Reading a Nanobody Against Its Target, One Substitution at a Time

Our target is a pyruvate/ketoisovalerate oxidoreductase catalytic domain-containing protein from Methanopyri.

Target sequence: MIIAIVGGRGDGFTRVLRGLRCVLEEAGHDVGVLAMPQSTGGVGRKRPDSYSWDADVVIATTDRCSACDVALILSKHGSCVNAPEAVFDSDNPTFSGFEPPERWVPVPCRRVASEARAPVVPGLVLLGALCALKDLCSPDDIEKGLVEAEGPVGAVSARAALAGWEYVRGRI

Starting nanobody, numbered sequentially along the chain: EVQLQASGGGLVQAGGSLRLSCAASRSISSMTALGWYRQAPGKQRELVASIIGSSFILYPDSVKGRFAISRDNAENTVYLQMNSLKPEDTAVYYCNTYMGRREWFWGQGTQVTVSS

A model of the two together, with the target as the first chain:
């Protein structure tokens, strides 16, 4: 399975990549990454595609993959992603007036996080939503994986992801 | 396979209370999520309450402070206490469980009708 993370704003992008990797590893997936988190002020650099043949999940940036199985879309700024399925932040203004493909799931990330009394971190809400959409992990995997990725702050961040997970679970 | 039987619905006046029950055919102590959903005619199904993982409880703002989800592991039963009921709460109420590994189970619904 190829998961694309689509967006362009540094710290949110890196946090989502690290969190998703740790959650999927906690769920028992062999995870490959086609691109490392960017550490140079959000400047995107092309990197060679690399992943293990025995990885069952590969996380890619928009610069690494012309097609994917599912996308996590933070904002509508990136290159065209050929994704049959996606989760996207419908509260993000870059999606104003956007008519999504049928299997792209709008997630109102600000509302979902607020109802959960969680930090408004759209990338983590979408992380949970993706896990439910593709049945990639359990709530326990989300909690443990985000603590592994972020330390003690991960317990608070997990609330955002669990709320996103529930939002999609109820709709599928 | 888990069978879920929701009950406790009925007709109630606005401002009244009801308690819904959802009996499970298997132990609920191993279930990773337990939830109540509702669907009014011509509307999309919506979340009412959820227990996620060990202790995370989620309510939408429309019911927060009025409804309470709880569980009784010894009786394999999930409850929804509904207080200060409004006509807008009229719907069919469904319970749902997630067992992990793509095992999602939905109960048959119970009708709740709130009259003014």
């Amino acid at each position: 399975m190829i998961i694309a993370i689509v967006g362009g704003r540094g710290d949110g992008f890196t946090r989502v990549l690290r969190g998703l990797r740790c959650v999927l590893e906690e769920a028992g997936h062999d995870v490959g990454v086609l691109a490392m988190p960017q550490s140079t002020g959000g400047v995107g650099r092309k990197r060679p595609d690399s992943y293990s043949w025995d990885a069952d999940v590969v996380i890619a940036t928009t610069d690494r993959c012309s097609a994917c199985d599912v996308a996590l879309i933070l904002s509508k700024h990136g290159s065209c992603v050929n994704a049959p399925e996606a989760v996207f932040d419908s509260d993000n203004p870059t999606f104003s007036g956007f008519e999504p493909p049928e299997r792209w799931v709008p997630v109102p990330c600000r509302r979902v996080a607020s109802e959960a009394r969680a930090p408004v971190v759209p990338g983590l809400v979408l992380l949970g939503a993706l896990c439910a959409l593709k049945d990639l992990c359990s709530p326990d995997d989300i909690e443990k994986g985000l603590v592994e990725a972020e330390g003690p702050v991960g317990a608070v961040s997990a609330r955002a992801a669990l709320a996103g997970w529930e939002y999609v679970r109820g709709r599928i | 396979e888990v069978q879920l039987q929701a009950s406790g619905g009925g007709l109630v006046q606005a401002g009244g209370s009801l308690r819904l029950s959802c009996a499970a055919s298997r132990s609920i102590s191993s279930m990773t999520a337990l939830g109540w959903y509702r669907q009014a005619p011509g509307k999309q199904r919506e979340l009412v309450a959820s227990i996620i993982g060990s202790s995370f409880i989620l309510y939408p703002d429309s019911v927060k402070g009025r409804f309470a989800i709880s569980r009784d592991n010894a009786e394999n039963t999930v409850y929804l206490q509904m207080n200060s009921l409004k006509p807008e709460d009229t719907a069919v109420y469904y319970c749902n469980t997630y067992m992990g590994r793509r095992e999602w189970f939905w109960g048959q619904g119970t009708q709740v009708t709130v009259s003014s």

Everything I say about structure or binding comes out of a prediction model; none of it has been measured in a laboratory.

1. Our first candidate carries A33F and N96L, and its predicted binding is weaker than that of the incumbent, the starting design. In the incumbent, binder Ala33, in the first CDR, rests against the target's Trp165, while binder Asn96, in the third CDR, hydrogen-bonds to the target's Arg169. For the variant, the model offers no placement we can trust, so the new contacts can't be read. One likely cost is that leucine's side chain cannot hydrogen-bond to Arg169. The two substitutions came together, so neither takes the blame alone. The incumbent stays.

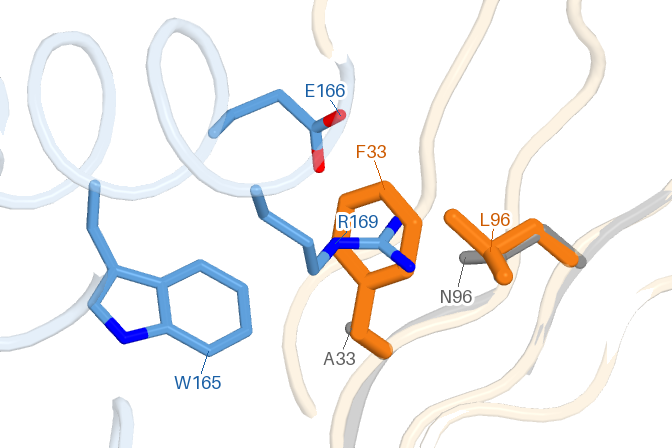
Close-up of A33F and N96L laid onto the earlier design's pose, with the old side chains gray, the new ones orange, and target residues Trp165, Glu166 and Arg169 blue. Each close-up shows one of several predicted models, with close polar atoms joined by dashes; the text counts only contacts that most of the models share.

2. Next come A33L and Y98I, a pair disfavored by the calculation. Binder Ala33 sits against the target's Trp165, and so does binder Tyr98, in the third CDR, which also covers the target's Pro139. Again the variant's position is too uncertain to interpret. Perhaps the loss of tyrosine's aromatic ring matters here, since isoleucine is greasy but has no ring to set against Trp165. That is an inference from a double change, and the starting design remains the incumbent.

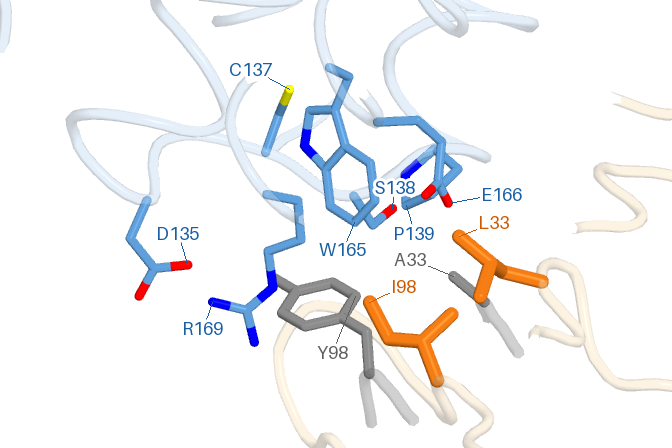
Close-up of A33L and Y98I, with target residues including Asp135, Pro139, Trp165 and Arg169.

3. The third candidate combines N96Y with R102K, and the model expects weaker binding. In the incumbent, binder Asn96 hydrogen-bonds to the target's Arg169, and binder Arg102, also in the third CDR, lies against the target's Asp135. No reliable pose emerges for the pair. Lysine keeps the positive charge near Asp135, so lost charge doesn't explain the result; tyrosine's greater size at position 96 might. We carry nothing forward.

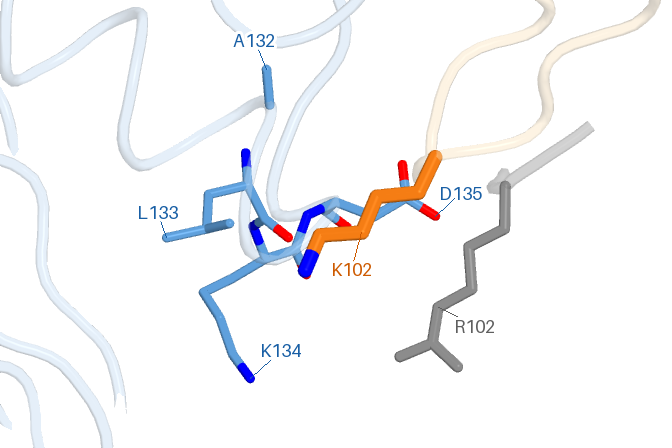
Close-up of R102K laid onto the earlier design's pose, with target residues Ala132, Leu133, Lys134 and Asp135.

4. Now a single substitution, Y59L, in the second CDR region. Predicted binding is weaker, and the incumbent holds its place. Binder Tyr59 only grazes the target's Glu115 to begin with, and the model cannot place the leucine variant with confidence. So the contacts don't explain this one. It's a useful caution: a residue with little visible contact can still matter to the prediction.

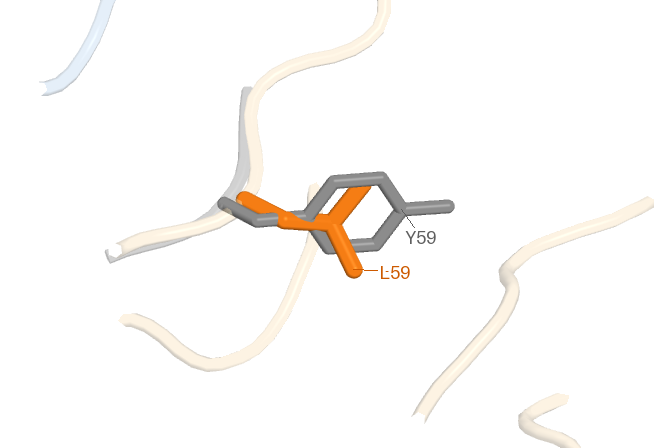
Close-up of Y59L, where no target residue is close enough to be drawn.

5. Here S50P stands alone, and the calculation disfavors it. Binder Ser50, in the second CDR, both touches the target's Glu166 and hydrogen-bonds to it. Proline has no hydroxyl, so its side chain cannot replace that bond, which is a plausible reason for the drop. The variant's own pose is not dependable enough to check. Ser50 stays in the incumbent.

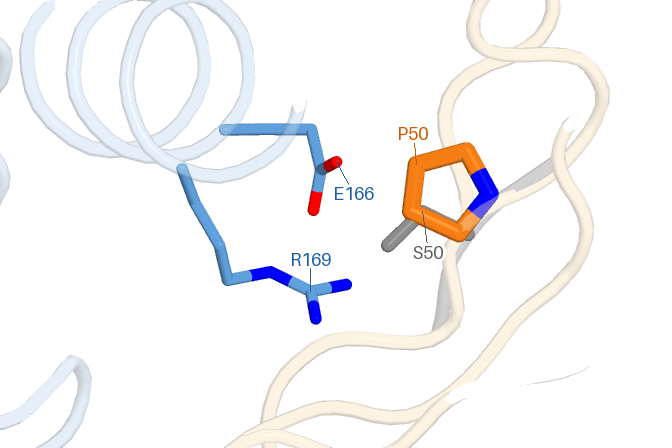
Close-up of S50P laid onto the earlier design's pose, with target residues Glu166 and Arg169.

6. What if S50P is joined by R102K? This candidate, too, is predicted to bind less well than the incumbent. Binder Ser50 gives up its hydrogen bond to the target's Glu166, and binder Arg102 gives up its place beside the target's Asp135 to a lysine whose position we can't trust. Since S50P is already unfavorable by itself, the pair tells us little about R102K. The starting design goes on unchanged.

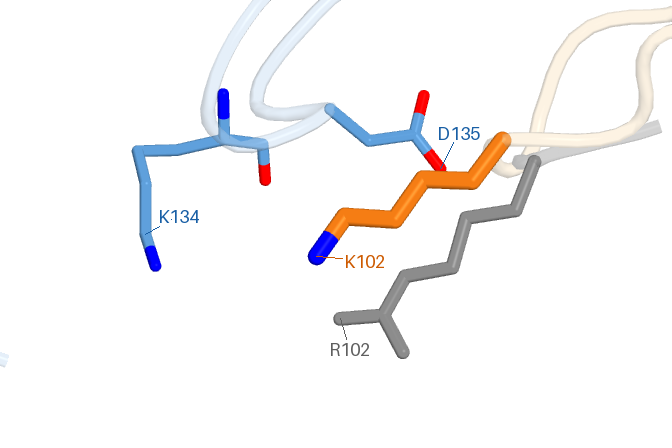
Close-up of R102K laid onto the earlier design's pose, with target residues Lys134 and Asp135.

7. Candidate seven pairs N96D with W104Y, both in the third CDR, and comes out with weaker predicted binding. Binder Asn96 hydrogen-bonds to the target's Arg169; binder Trp104 lies against that same arginine and against Trp165. On charge alone, an aspartate near Arg169 looks reasonable, and tyrosine is still aromatic. With no trustworthy pose, the contacts leave this result unexplained. The incumbent survives.

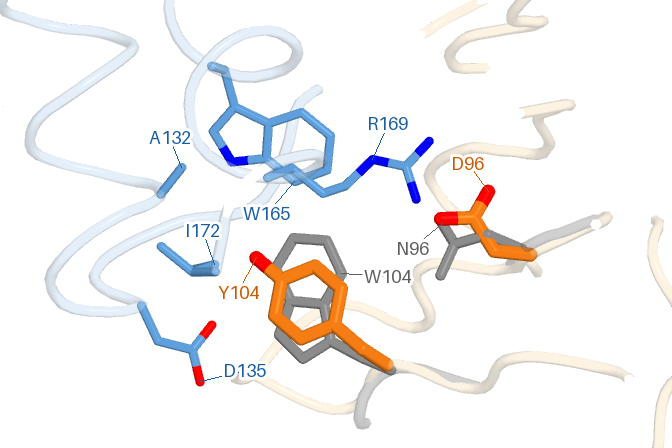
Close-up of N96D and W104Y laid onto the earlier design's pose, with target residues including Asp135, Trp165, Arg169 and Ile172.

8. Turn to the first CDR, with T32S and G35S together. Predicted binding is far stronger, and this candidate becomes the incumbent. Binder Ser32 keeps the contact that Thr32 had with the target's Pro139. Position 35 changes more: Gly35 hardly reached Arg169, whereas Ser35 hydrogen-bonds to both Glu166 and Arg169 of the target. Elsewhere, binder Leu58 gains contact with the target's Ala163. The new hydroxyl at 35 is a reasonable suspect for the gain, but the two substitutions were not separated.

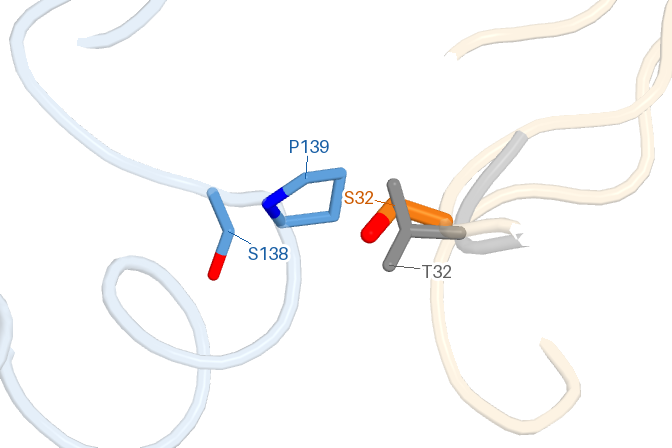
Close-up of T32S, with target residues Ser138 and Pro139.

9. Against that new incumbent we set A33S and S50E, and predicted binding becomes far weaker. Binder Ala33 has been resting on the target's Trp165, and binder Ser50 has been hydrogen-bonding to Glu166. Glutamate at 50 would bring a negative charge to a negatively charged neighbor, so repulsion is a fair inference, though the pose is unreliable and A33S may contribute. Both original residues stay.

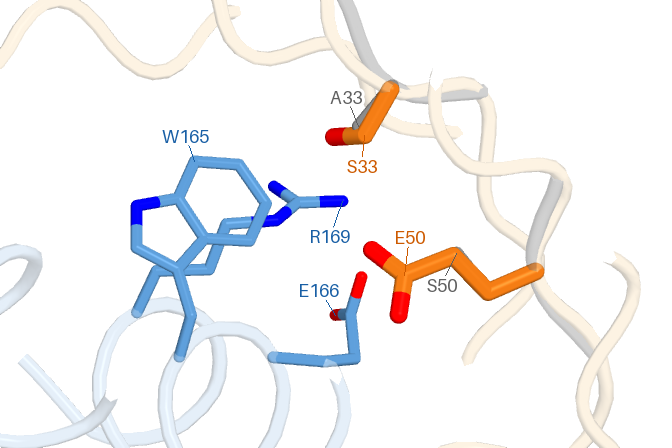
Close-up of A33S and S50E laid onto the earlier design's pose, with target residues Trp165, Glu166 and Arg169.

10. R101N, in the third CDR, leaves predicted binding about where it was. Binder Arg101 makes only marginal contact with the target's Asp135, and Asn101 makes none that lasts. Little was there to lose, which fits the flat result. With no gain to bank, the incumbent keeps its arginine.

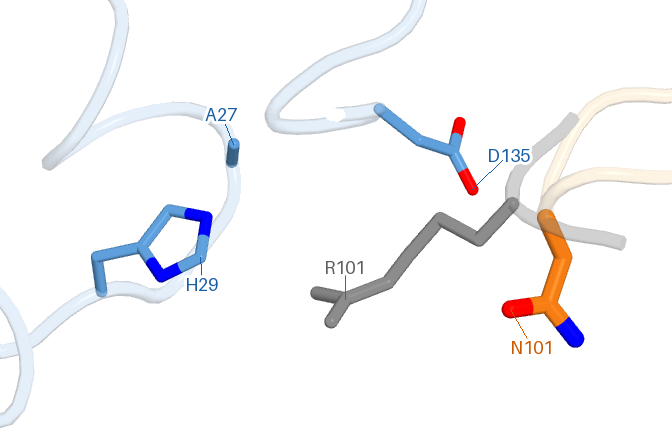
Close-up of R101N, with target residues Ala27, His29 and Asp135.

11. Back in the second CDR, F56I is disfavored by the calculation. Binder Phe56 nestles against the target's Ala116, Arg159 and Leu162. Ile56 still meets Arg159 and Leu162 but loses Ala116, and a new contact between binder Tyr98 and the target's Ser138 does not make up for it. Isoleucine is smaller and not aromatic, so it probably covers less of this patch. Phe56 stays in the incumbent.

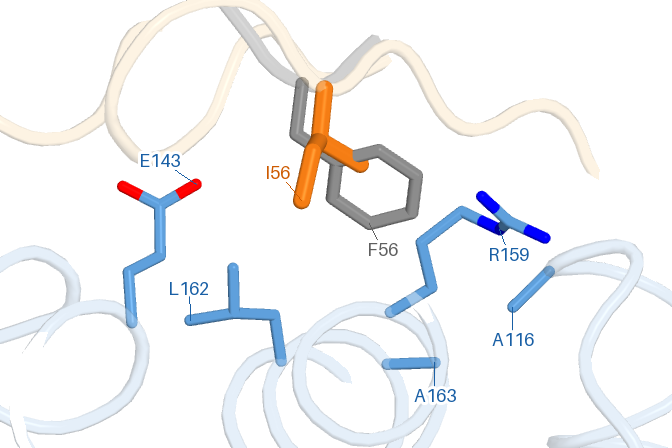
Close-up of F56I, with target residues Ala116, Glu143, Arg159, Leu162 and Ala163.

12. We return to position 101 with R101T, and the model sees essentially no difference in binding. As before, binder Arg101 has just a slight brush with the target's Asp135, and Thr101 has no lasting contact. Removing the positive charge appears to cost little here, and to earn little. The incumbent is kept.

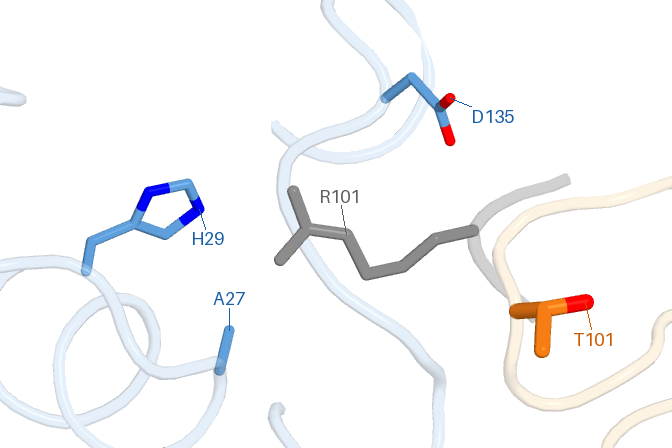
Close-up of R101T, with target residues Ala27, His29 and Asp135.

13. The same position once more, now R101P: predicted binding is stronger, and proline enters the incumbent. Its own contact with the target's Asp135 is as slight as arginine's was. Around it, binder Tyr98 trades a hydrogen bond to Asp135 for one to the backbone of the target's Cys137, and also meets Ser138. Binder Asp61 now touches the target's Glu115, while Ser50 loses its hydrogen bond to Glu166. Lost charge can't be the whole story, because asparagine and threonine lost it too without a gain. The mixed contacts don't settle the cause.

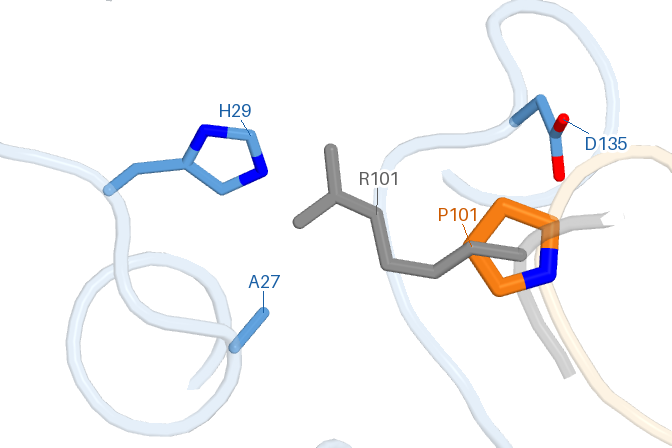
Close-up of R101P, with target residues Ala27, His29 and Asp135.

14. This candidate brings S35E in the first CDR and I57W in the second, and the model predicts far weaker binding. Binder Ser35 hydrogen-bonds to the target's Glu166 and Arg169; binder Ile57 has no lasting contact with the target. A glutamate at 35 would be larger and would set like charge near Glu166, which may outweigh any attraction to Arg169. The pose is too uncertain to confirm that, and I57W shares the trial. The incumbent is untouched.

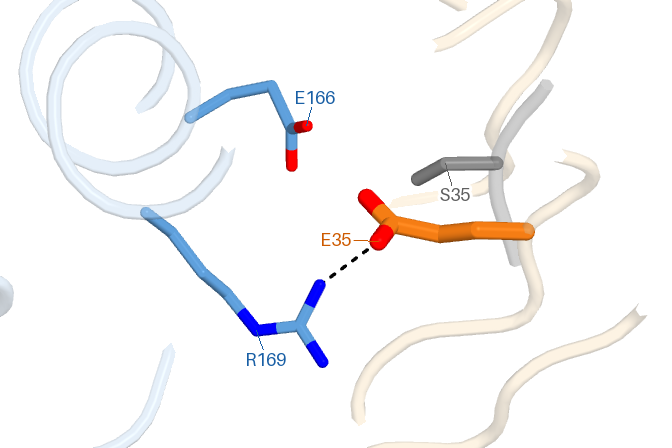
Close-up of S35E, with target residues Glu166 and Arg169.

15. I52Y, a lone substitution in the second CDR, is strongly disfavored by the calculation. Binder Ile52 sits among the target's Pro139, Leu162, Trp165 and Glu166. Tyrosine is bulkier and carries a polar hydroxyl, so it may simply not fit where isoleucine does. The model finds no dependable placement for it, and Ile52 remains.

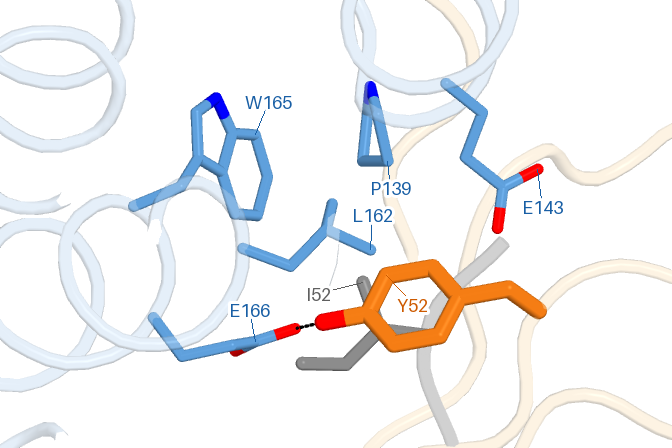
Close-up of I52Y, with target residues Pro139, Glu143, Leu162, Trp165 and Glu166.

16. Here G100R and R102G arrive together in the third CDR. The model favors the pair, with stronger predicted binding, and both go into the incumbent. Neither Gly100 nor Arg100 holds a lasting contact with the target. At 102, the binder's backbone hydrogen bond to the target's Asp135 survives the switch to glycine, as a bond that needs no side chain can. Binder Pro101 now leans on Asp135 and Cys137, while Leu58 lets go of Glu115. Which substitution helps more, we can't say.

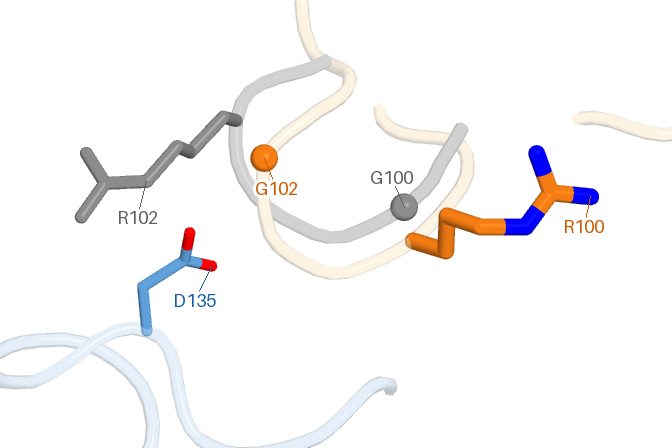
Close-up of G100R and R102G, with target residue Asp135.

17. With M99K and W104E, predicted binding is stronger again, and the incumbent takes on both. Binder Trp104 had come to do little more than skim the target's Asp135. Glu104 instead forms a salt bridge with the target's Arg169, a natural match of opposite charges and a likely contributor. Lys99 just reaches Ser138, where Met99 had no lasting contact. Binder Ser32 also gains hydrogen bonds to the side chain and backbone of the target's Asp140, and Pro101 meets Leu136. The pair was not split, so the credit is shared.

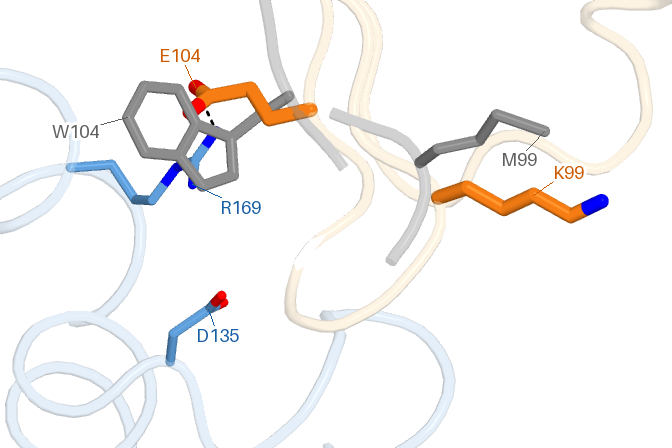
Close-up of M99K and W104E, with target residues Asp135 and Arg169.

18. G102R puts arginine back at 102, and predicted binding is weaker. That may surprise you, because Arg102 adds contacts: it hydrogen-bonds to the backbone of the target's Leu133 and lies against Asp135, while keeping its own backbone bond to Asp135. Binder Arg100 also gains a bond to Asp135's backbone, and Ser32 and Ile52 touch Trp165. But Ser32 loses both hydrogen bonds to Asp140, and Ser54 loses its backbone bond to Glu143. Those losses may outweigh the gains. Gly102 stays.

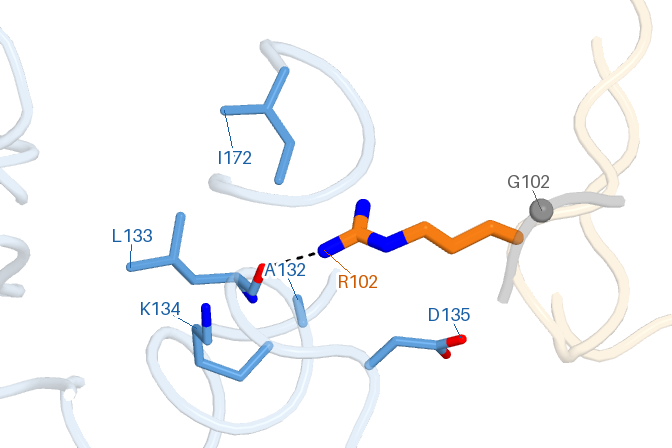
Close-up of G102R, with the old binder laid onto the new pose and target residues Ala132, Leu133, Lys134, Asp135 and Ile172.

So the overall best is the candidate from trial 17, carrying T32S, G35S, M99K, G100R, R101P, R102G and W104E. Its predicted binding is far stronger than the starting design's.

Final sequence: EVQLQASGGGLVQAGGSLRLSCAASRSISSMSALSWYRQAPGKQRELVASIIGSSFILYPDSVKGRFAISRDNAENTVYLQMNSLKPEDTAVYYCNTYKRPGEEFWGQGTQVTVSS

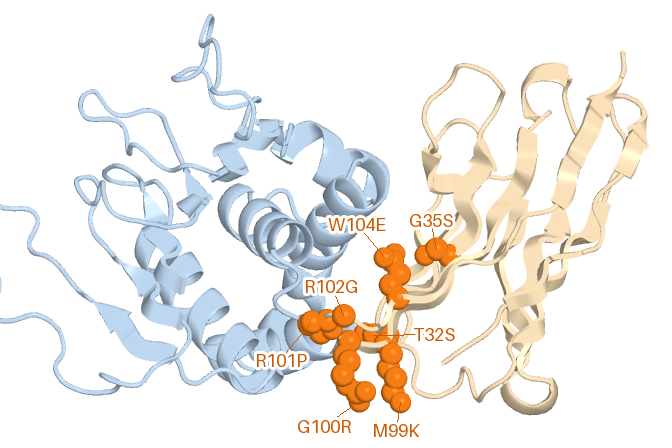
The whole final complex, target pale blue and binder pale orange, with the side chains that differ from the start shown as orange spheres.

What, then, does this target want from a binder? The predictions favor small, hydroxyl-bearing side chains where the first and second CDRs meet polar groups: Ser32 by Asp140, Ser35 by Glu166 and Arg169, and Ser50 by Glu166. Proline at 50 is disfavored on its own. Glutamate at 35 or 50 does badly too, though only in pairs, so like charge near Glu166 is a suspected hazard, not an isolated one.

The greasy part of the surface, around Pro139, Leu162 and Trp165, suits Ile52 and Phe56; tyrosine at 52 and isoleucine at 56 each weaken the prediction alone. Ala33 and Tyr98 also look worth keeping, but their replacements were tested only in company. Tyr59 is worth keeping as well, for reasons the contacts don't show.

In the third CDR, the predictions favor Pro101 and Gly102 along the Asp135 to Cys137 loop, and arginine at 102 is disfavored in the final setting. An acidic residue at 104 suits Arg169, with the caveat that it arrived alongside Lys99. And a last piece of advice: don't simply count contacts, because a substitution can add several nearby and still lose more elsewhere.